# Reading an antibody interface on a VapC toxin, one candidate at a time

The target is a VapC-family PIN-domain ribonuclease from the Terrabacteria group, perhaps one domain of a longer protein: MGGRGVVRRQFVDSSFYYALAKEEDPNHQIAAAAAAHKDVMFCTSRYVLAETMSLLTKRASKRTALKIANDVILSVETCLLDVTTTDFVDAWHLFAQYPDWDFDLIDAISFALMHREGIERALTFDYHFEQMGFTALPG

The binder is an antibody Fv, a heavy and a light variable domain, and this is the first running best: VH: EVQLVESGGGLVQPGGSLRLSCAASGFTVSIIVMHWVRQAPGKGLEWVARINVVFGQTRYADSVKGRFTISADTSKNTAYLQMNSLRAEDTAVYYCSRLITEGDSLDSVWGQGTLVTVSS VL: DIQMTQSPSSLSASVGDRVTITCRASQDVEYNVAWYQQKPGKAPKLLIYSVTNLASGVPSRFSGSRSGTDFTLTISSLQPEDFATYYCQQKDGATWTFGQGTKVEIK

The two are predicted to dock like this:
């Protein structure tokens, strides 16, 4: 079974990067342990990068934001997935069609991207990933 | 309080068909993912099927593939399980279930179950 | 199908005891494991999702852990309301499966 022996891809959400970057975050230790796992290919998007940079610049410092970006998100070991025009349109429709759910547009872009890429696992502390049918890790 | 209510169970002969419904009552958000889980009398839980209406994905247990079809009507916030070619081993209480949010964590909502009996 | 082998099938314990229930997956399922509690005559209730996350309203005496393909539910100090049957569930791959259940009886 080729898929079972292949390195599993996991999509990394901004809530995970935020917790990883801030030592005082309640989820920091759990995030750090999960980031050390070696049999996983971590993937993300430029939209998650932008959101992470905005959050950390506002709530911590630009130095903290640049550190996580340079050391983790933009490292050669991170798979930076392109968000296509189709992904963005699909995300917009999802965002607009479910006004009674409170996931944001960045979340919707991640959901559309994960679906197209066939990525079922997300490193996140955002419950919307599980509710959208993905597996939320680390747990 | 959100409640799920299953209906459509009953007695049916082998080879027959039934359609189960799972409707939400009370306040709830729109269906994205819904499951069917069954439990034979005196036995454990068996997952049956899952639908994701956002991505149009369905998944089935091997024991029911080709015989059961899960669907949803999002305008009615209702899921369905069409069961064809029923067998004695399909006899069970059928539950529907979905996740909801409670603050910063998840909970599950389950119905009371509907009994399906397949007997000649 | 991925099988979940749950043990023990039943156990008896006193209030205050530490209770441990295990599941072994037939292949690597990573963190795609949940635990449910079912009381007689009731529908199952989610206790833990993604191995370690407590569902809403679940007391902190419940915890979950993973070692490879072995998954553990722990009740640190058993309470009278914990009398129930417990099921693990894997959610990796095309099909999902439950363990056969563990009935916990209070002495």
């Amino acid at each position: 079974m080729g898929g079972r022996g292949v390195v599993r891809r996991q999509f990394v959400d901004s809530s995970f990067y935020y917790a990883l970057a801030k030592e005082e975050d309640p989820n920091h230790q759990i995030a750090a342990a999960a980031a050390a796992h070696k049999d996983v290919m971590f993937c993300t998007s430029r939209y998650v990068l932008a959101e992470t940079m905005s959050l950390l610049t506002k709530r911590a410092s630009k130095r903290t934001a640049l550190k996580i970006a340079n050391d983790v998100i933009l490292s050669v070991e991170t798979c930076l997935l392109d968000v296509t025009t189709t992904d963005f349109v699909d995300a917009w429709h999802l965002f607009a069609q479910y006004p009674d759910w409170d996931f944001d547009l960045i979340d919707a872009i991640s959901f559309a991207l994960m679906h197209r890429e066939g990525i079922e696992r997300a490193l996140t502390f955002d419950y919307h990933f599980e509710q959208m049918g993905f597996t939320a890790l680390p747990g | 309080e959100v409640q799920l209510v299953e209906s459509g169970g009953g007695l049916v002969q082998p080879g027959g068909s039934l359609r189960l419904s799972c409707a939400a009552s009370g306040f709830t958000v729109s269906i994205i993912v819904m499951h069917w889980v069954r439990q034979a009398p005196g036995k454990g839980l068996e997952w049956v099927a899952r639908i994701n209406v956002v991505f149009g994905q369905t998944r089935y247990a091997d024991s029911v593939k080709g015989r059961f079809t899960i669907s949803a009507d999002t305008s009615k916030n209702t899921a369905y399980l069409q069961m064809n070619s029923l067998r004695a081993e399909d006899t069970a209480v059928y539950y529907c279930s979905r996740l909801i949010t409670e603050g910063d964590s998840l909970d599950s909502v389950w119905g009371q179950g509907t009994l399906v009996t397949v007997s000649s | 199908d991925i099988q979940m082998t749950q043990s023990p099938s039943s156990l008896s314990a006193s209030v205050g005891d530490r209770v441990t229930i295990t599941c072994r997956a037939s292949q690597d399922v990573e963190y795609n494991v949940a635990w449910y509690q079912q009381k007689p005559g009731k529908a199952p209730k989610l206790l833990i999702y993604s191995v370690t996350n407590l569902a809403s309203g679940v007391p902190s005496r419940f915890s979950g852990s993973r070692s490879g393909t072995d998954f553990t539910l722990t009740i640190s100090s058993l309470q009278p309301e914990d009398f129930a049957t417990y099921y693990c569930q894997q959610k990796d791959g095309a099909t999902w499966t439950f363990g056969q259940g563990t009935k916990v009886e209070i002495k």

## The site

VapC proteins are typically the toxin half of toxin-antitoxin pairs. H: marks heavy-chain residues and L: light-chain residues, each chain numbered sequentially from its first residue; all other residues named are the target's.

The heavy chain covers a greasy, aromatic area. H:Val54 and H:Phe55 pack among Leu94, Tyr98, Phe111, His115, Met132 and Phe134, while H:Arg59 forms a salt bridge with Glu120. The light chain lies along strands that include Arg8, Arg121 and Leu137. There L:Glu30 and L:Asp92 both form salt bridges with the two arginines.

Every structure and outcome here is computed by a prediction model, not measured, and real binding may differ.

## Second and third loops

What happens with tyrosine in place of H:Asn52, glycine in place of H:Phe55 and isoleucine in place of L:Thr52, all in second loops?

Prediction: the candidate is far inferior by the score, and the running best stays. H:Asn52 had bonded to the backbone of Met132, L:Thr52 to that of Gly139, and H:Phe55 had filled the aromatic area. The model cannot place the new complex reliably, so no new contacts can be read. Glycine's lack of a side chain probably contributes, though the three substitutions are not separated.

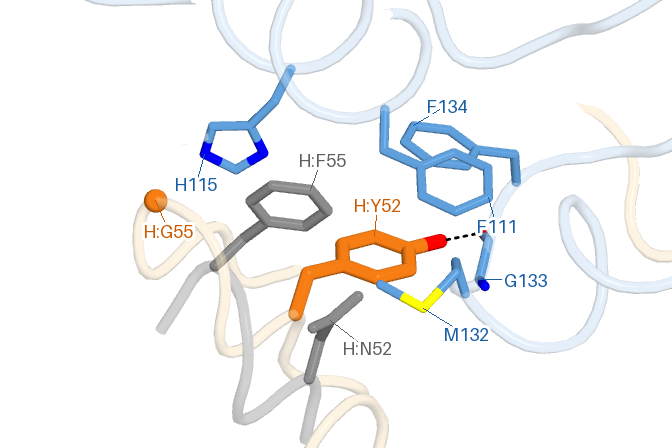
Close-up of tyrosine in place of H:Asn52 and glycine in place of H:Phe55, near the target's Phe111, His115, Met132, Gly133 and Phe134, with old side chains gray, new ones orange and target residues blue. Dashes in these pictures mark polar contacts in a single prediction; the discussion ignores those that don't recur across predictions.

Next, phenylalanine replaces L:Tyr49, in the framework, and asparagine replaces L:Asp92, in the third loop. Does the pair help?

Prediction: it is strongly damaging, and the running best is kept. L:Tyr49 only grazed Glu130, but L:Asp92 held salt bridges with Arg8 and Arg121. Asparagine has no charge to offer them, a plausible reason for the fall; the new pose is too uncertain to confirm it.

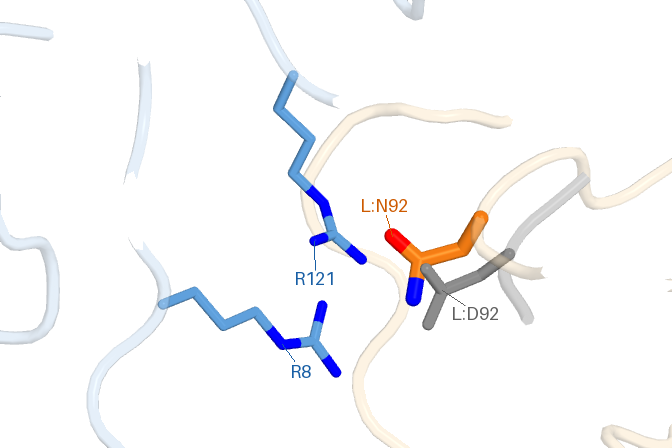
Close-up of asparagine in place of L:Asp92, laid onto the earlier design's pose, near the target's Arg8 and Arg121.

How does the design respond to tyrosine in place of H:Gln57, asparagine in place of H:Leu106 and phenylalanine in place of L:Ser50?

Prediction: this is a far poorer predicted binder, and nothing is carried forward. H:Gln57 had slight contact with His115. H:Leu106, in the third loop, had packed on Tyr127, Glu130 and Gln131, and L:Ser50 had bonded to the backbone of Ala136. Polar asparagine suits greasy packing less well and phenylalanine is much bulkier than serine; either could matter, but the model gives no dependable pose.

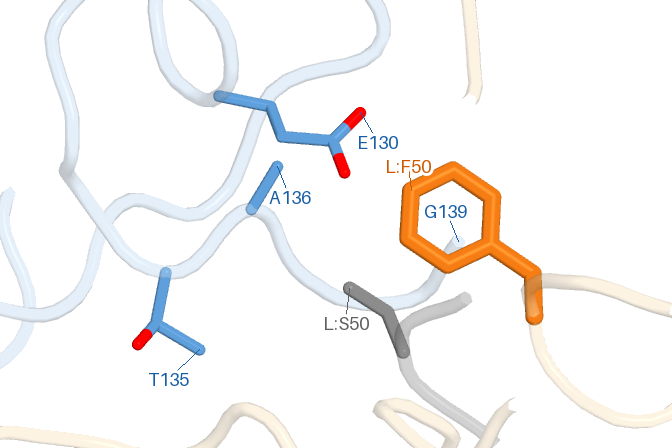
Close-up of phenylalanine in place of L:Ser50, near the target's Glu130, Thr135, Ala136 and Gly139.

## First and third loops

Now valine replaces H:Ser30 and serine replaces H:Val33, both in the first loop, while phenylalanine replaces H:Ile100 in the third. Better or worse?

Prediction: the candidate falls far behind, leaving the running best unchanged. H:Ser30 had touched Tyr98 and bonded to Asp100 through its side chain, and to Asp100 and Trp101 through its backbone. The other two positions had only light contact. Valine cannot make the side-chain hydrogen bond, a possible part of the loss, but without a trustworthy pose the cause stays open.

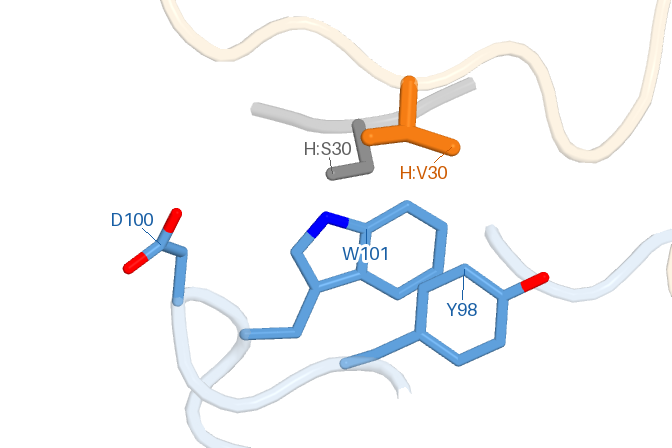
Close-up of valine in place of H:Ser30, near the target's Tyr98, Asp100 and Trp101.

What if isoleucine takes the place of H:Leu106 and arginine the place of L:Tyr31?

Prediction: the pair is severely damaging, and the running best stands. H:Leu106 had packed on Tyr127, Glu130 and Gln131; L:Tyr31, in the first loop, on His37 and Leu137. Isoleucine is as greasy as leucine, so arginine's charge beside Leu137 is the easier suspect. That remains an inference, since the new interface is unresolved.

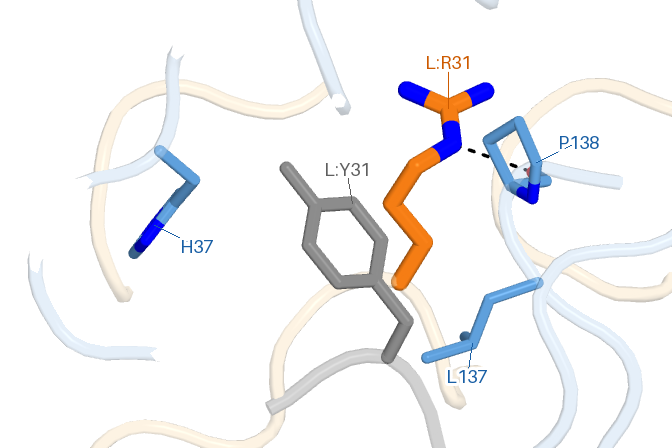
Close-up of arginine in place of L:Tyr31, near the target's His37, Leu137 and Pro138.

Can lysine stand in for H:Arg98 while threonine stands in for L:Asp92?

Prediction: no; the candidate comes out far behind and is set aside. H:Arg98 had made only marginal contact with Trp101, and lysine keeps its positive charge. Threonine, however, cannot form the salt bridges that L:Asp92 made with Arg8 and Arg121, which may explain much of the drop. Again, the model settles on no clear arrangement.

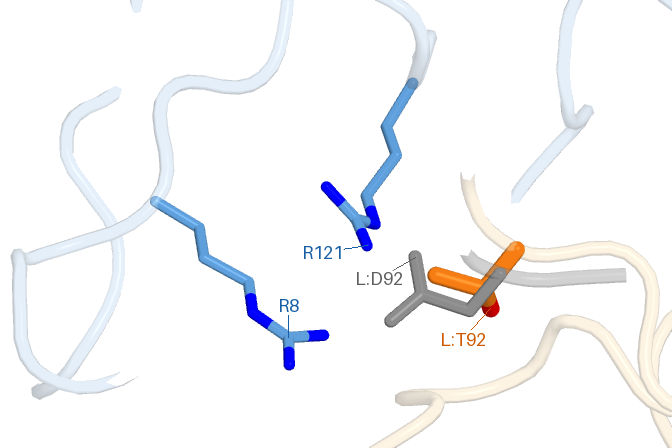
Close-up of threonine in place of L:Asp92, laid onto the earlier design's pose, near the target's Arg8 and Arg121.

## First and second loops

Suppose serine replaces H:Val29 and tyrosine replaces L:Glu30, both in first loops. What follows?

Prediction: the pair is tolerated, with little change either way, so the running best stays. Serine keeps the packing on Trp101 but loses that on Asp100. Tyrosine gives up the salt bridges with Arg8 and Arg121 and packs instead on Gln10, Val40 and Leu137. Aromatic packing may roughly offset the lost charge pairing.

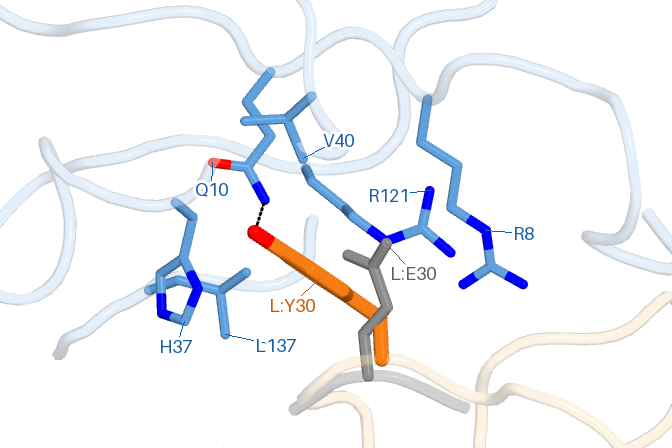
Close-up of tyrosine in place of L:Glu30, near the target's Arg8, Gln10, His37, Val40, Arg121 and Leu137.

Would leucine in place of H:Val53, glutamine in place of L:Asn32 and glutamate in place of L:Asn53 be an improvement?

Prediction: this is a poorer predicted binder, and the running best remains. Leucine, like valine, just brushes Tyr98. Glutamine packs on Thr135 and Leu137 but loses asparagine's hydrogen bond to Thr135, and glutamate drops the faint contacts L:Asn53 had with Ala136 and Gly139. H:Leu106 also loses its packing on Tyr127 and Gln131. The lost hydrogen bond may count, but no single substitution can be blamed.

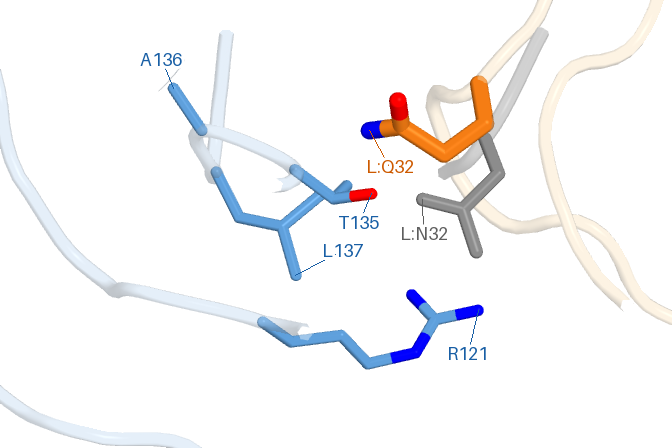
Close-up of glutamine in place of L:Asn32, near the target's Arg121, Thr135, Ala136 and Leu137.

## Third loops and their neighbours

What do arginine in place of H:Gly103 and tyrosine in place of L:Asp92 do together?

Prediction: they are advantageous, and both become part of the running best. H:Arg103 still only skims Tyr127. L:Tyr92 gives up the salt bridges but bonds to Arg8, packs on Arg121 and Leu137, and bonds to Arg121 through its backbone. Nearby, L:Glu30 loses its own salt bridges, while L:Asn32 gains a bond to the backbone of Ala136. A broad aromatic ring may repay the lost charge here in a way the smaller asparagine and threonine could not.

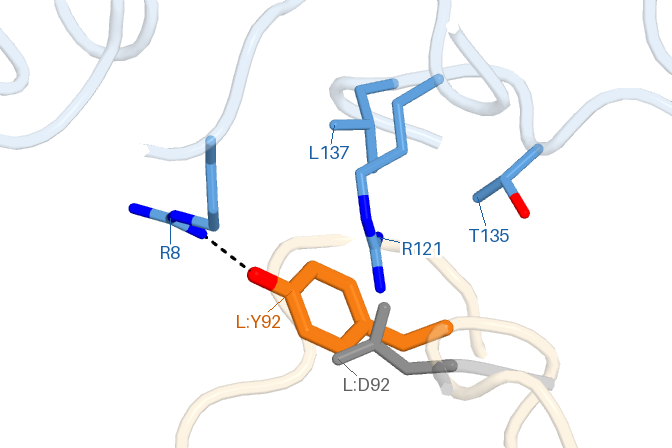
Close-up of tyrosine in place of L:Asp92, with the old binder laid onto the new pose, near the target's Arg8, Arg121, Thr135 and Leu137.

Alanine now replaces H:Thr101, threonine replaces H:Glu102 and aspartate replaces L:Gly93. Where does this lead?

Prediction: the candidate is superior by the score and becomes the running best with all three substitutions. H:Ala101 packs on Tyr127 and Gln131, where threonine had little contact. H:Thr102 lightly meets a stretch containing Asp102 and Asp126, and L:Asp93 sits near Arg121. H:Arg103 gains salt bridges with Asp104 and Asp107. Removing glutamate's negative charge near these aspartates may help, though the gain belongs to the set.

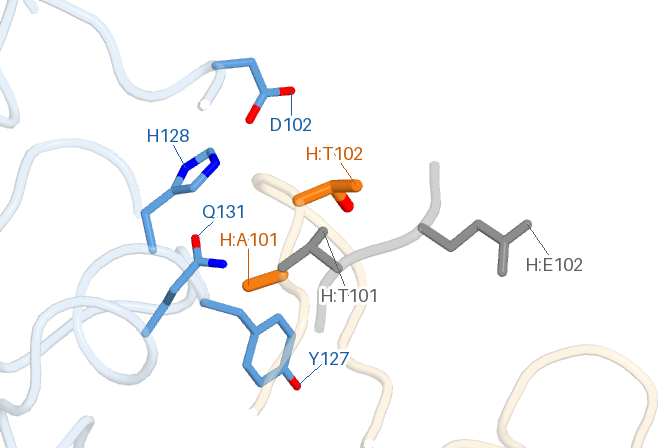
Close-up of alanine in place of H:Thr101 and threonine in place of H:Glu102, near the target's Asp102, Tyr127, His128 and Gln131.

Do glutamate in place of H:Thr28, tryptophan in place of H:Ile31 and histidine in place of H:Arg103 add anything?

Prediction: they are damaging as a set, so the running best holds. H:Arg103 had formed salt bridges with Asp104, Asp107 and Asp126; histidine retains just a faint touch on Tyr127. Glutamate finds no lasting contact, and tryptophan only grazes Tyr98 and Trp101. The lost charge pairing is a reasonable, unproven explanation.

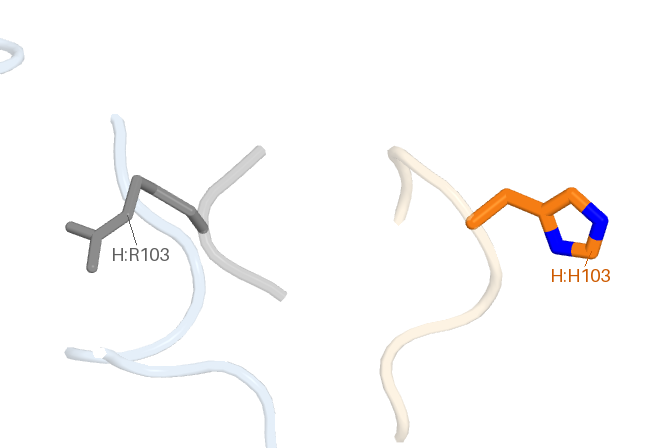
Close-up of histidine in place of H:Arg103, with the old binder laid onto the new pose and no target residue close enough to be drawn.

## The light chain's first loop and nearby positions

What if proline replaces H:Asn52, tryptophan replaces L:Glu30 and leucine replaces L:Tyr31?

Prediction: the result is neutral, and the running best is retained. Proline loses the hydrogen bond to the backbone of Met132. Tryptophan extends the packing from Pro138 alone to Ala34, His37, Leu123 and Leu137 as well, while leucine preserves tyrosine's contacts with Ile30, Pro138 and Gly139. The added greasy surface may balance the lost bond.

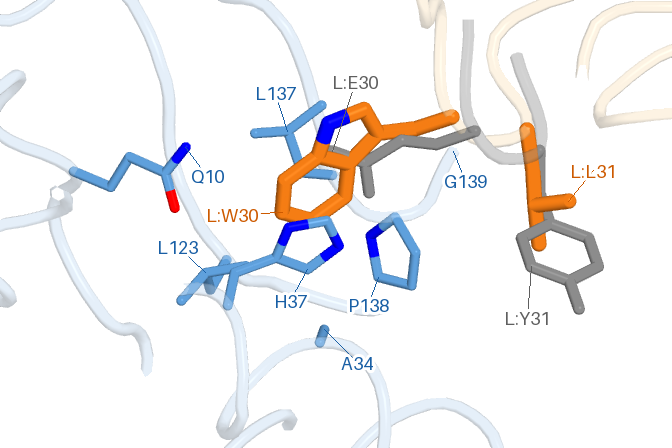
Close-up of tryptophan in place of L:Glu30 and leucine in place of L:Tyr31, near the target's Gln10, Ala34, His37, Leu123, Leu137, Pro138 and Gly139.

And tyrosine in place of L:Glu30, with alanine in place of L:Val51 in the second loop?

Prediction: this is a better predicted binder, and both substitutions enter the running best. L:Tyr30 bonds to Gln10 and His37 and packs on Ala34, His37, Leu137 and Pro138, whereas glutamate had packed only on Pro138. Position 51 has no steady target contact before or after. The gain comes even though H:Arg103 loses its salt bridges with Asp104 and Asp107. Tyrosine's mix of ring and hydroxyl plausibly suits this partly greasy, partly polar patch.

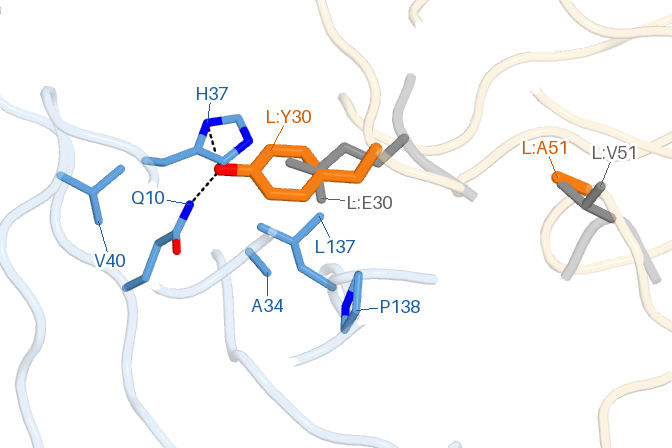
Close-up of tyrosine in place of L:Glu30 and alanine in place of L:Val51, near the target's Gln10, Ala34, His37, Val40, Leu137 and Pro138.

## The third loops and the first light loop

Is phenylalanine in place of L:Tyr92, with glycine in place of L:Asp93, an upgrade?

Prediction: it comes out behind, and the running best is unchanged. Phenylalanine keeps the packing on Arg121 and Leu137, but the backbone hydrogen bonds to Arg121 and Thr135 disappear. Glycine forfeits the salt bridge that L:Asp93 had made with Arg121. That lost charge is a likely contributor, though the two substitutions are not tested apart.

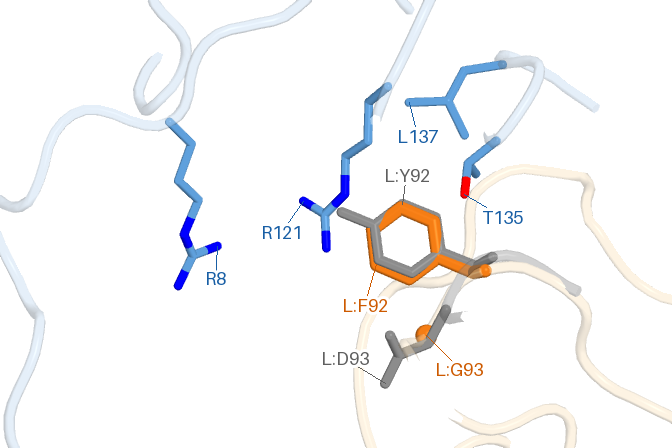
Close-up of phenylalanine in place of L:Tyr92 and glycine in place of L:Asp93, near the target's Arg8, Arg121, Thr135 and Leu137.

Finally, can isoleucine replace both H:Ala101 and L:Asn32?

Prediction: the pair is tolerated but brings no clear gain, so the running best stays. H:Ile101 keeps alanine's contacts with Tyr127 and Gln131 and adds packing on Glu130. L:Ile32 loses the hydrogen bond to the backbone of Ala136 but packs on Thr135 and Leu137. Extra greasy contact may offset the missing bond.

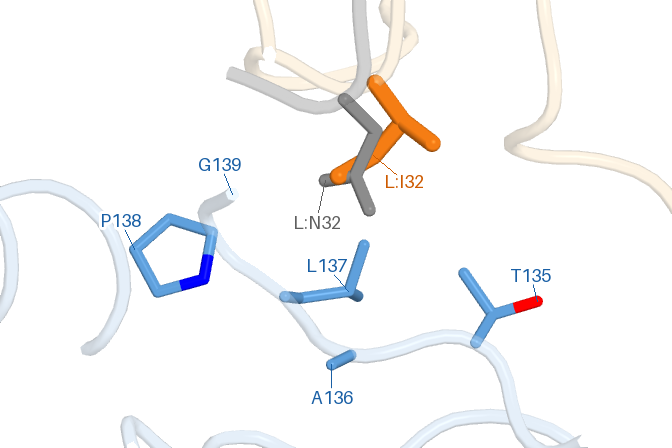
Close-up of isoleucine in place of L:Asn32, near the target's Thr135, Ala136, Leu137, Pro138 and Gly139.

The overall best is therefore the design carrying L:Tyr30, L:Ala51, L:Tyr92, L:Asp93, H:Ala101, H:Thr102 and H:Arg103, predicted to be far superior to the starting design: VH: EVQLVESGGGLVQPGGSLRLSCAASGFTVSIIVMHWVRQAPGKGLEWVARINVVFGQTRYADSVKGRFTISADTSKNTAYLQMNSLRAEDTAVYYCSRLIATRDSLDSVWGQGTLVTVSS VL: DIQMTQSPSSLSASVGDRVTITCRASQDVYYNVAWYQQKPGKAPKLLIYSATNLASGVPSRFSGSRSGTDFTLTISSLQPEDFATYYCQQKYDATWTFGQGTKVEIK

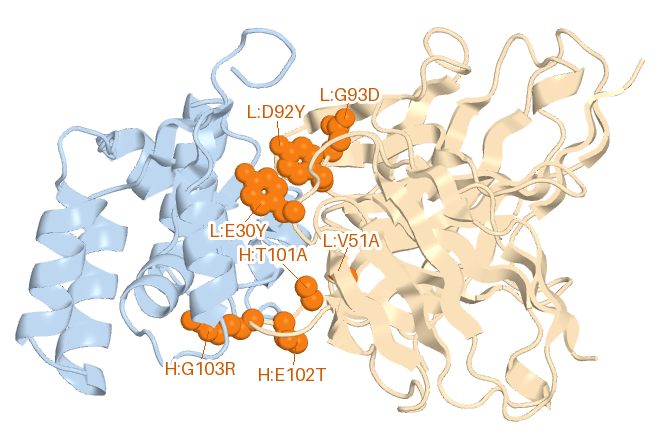
The whole final complex, with the target pale blue, the binder pale orange and the side chains that differ from the start shown as orange spheres.

## What this target wants from a binder

The predictions favor a heavy chain that keeps greasy side chains at H:Val54 and H:Phe55, against the patch from Leu94 to Phe134, and H:Arg59 opposite Glu120. Losing the ring at H:55 accompanies a large predicted drop, though never alone. H:Leu106 is best left as it is: both replacements appear in heavily penalized candidates, even the similar isoleucine. At H:101, small alanine and larger isoleucine both seem acceptable.

On the light chain, they favor tyrosine at L:30 and L:92, where a ring can lie along the strands and polar groups are close by. Swapping L:Glu30 for an aromatic residue is neutral in two candidates and advantageous in one, so the benefit depends on its surroundings or partners. L:Tyr31 appears to accept leucine but not arginine, pointing to a greasy rather than charged side chain. An acid at L:93 suits Arg121.

What to avoid is small, uncharged replacements for an acid facing Arg8 and Arg121, and added positive charge beside Leu137. The value of H:Arg103 is less certain: its salt bridges come and go, and the final design does without them. Because every candidate combines substitutions, these are leads to test one at a time, not settled rules.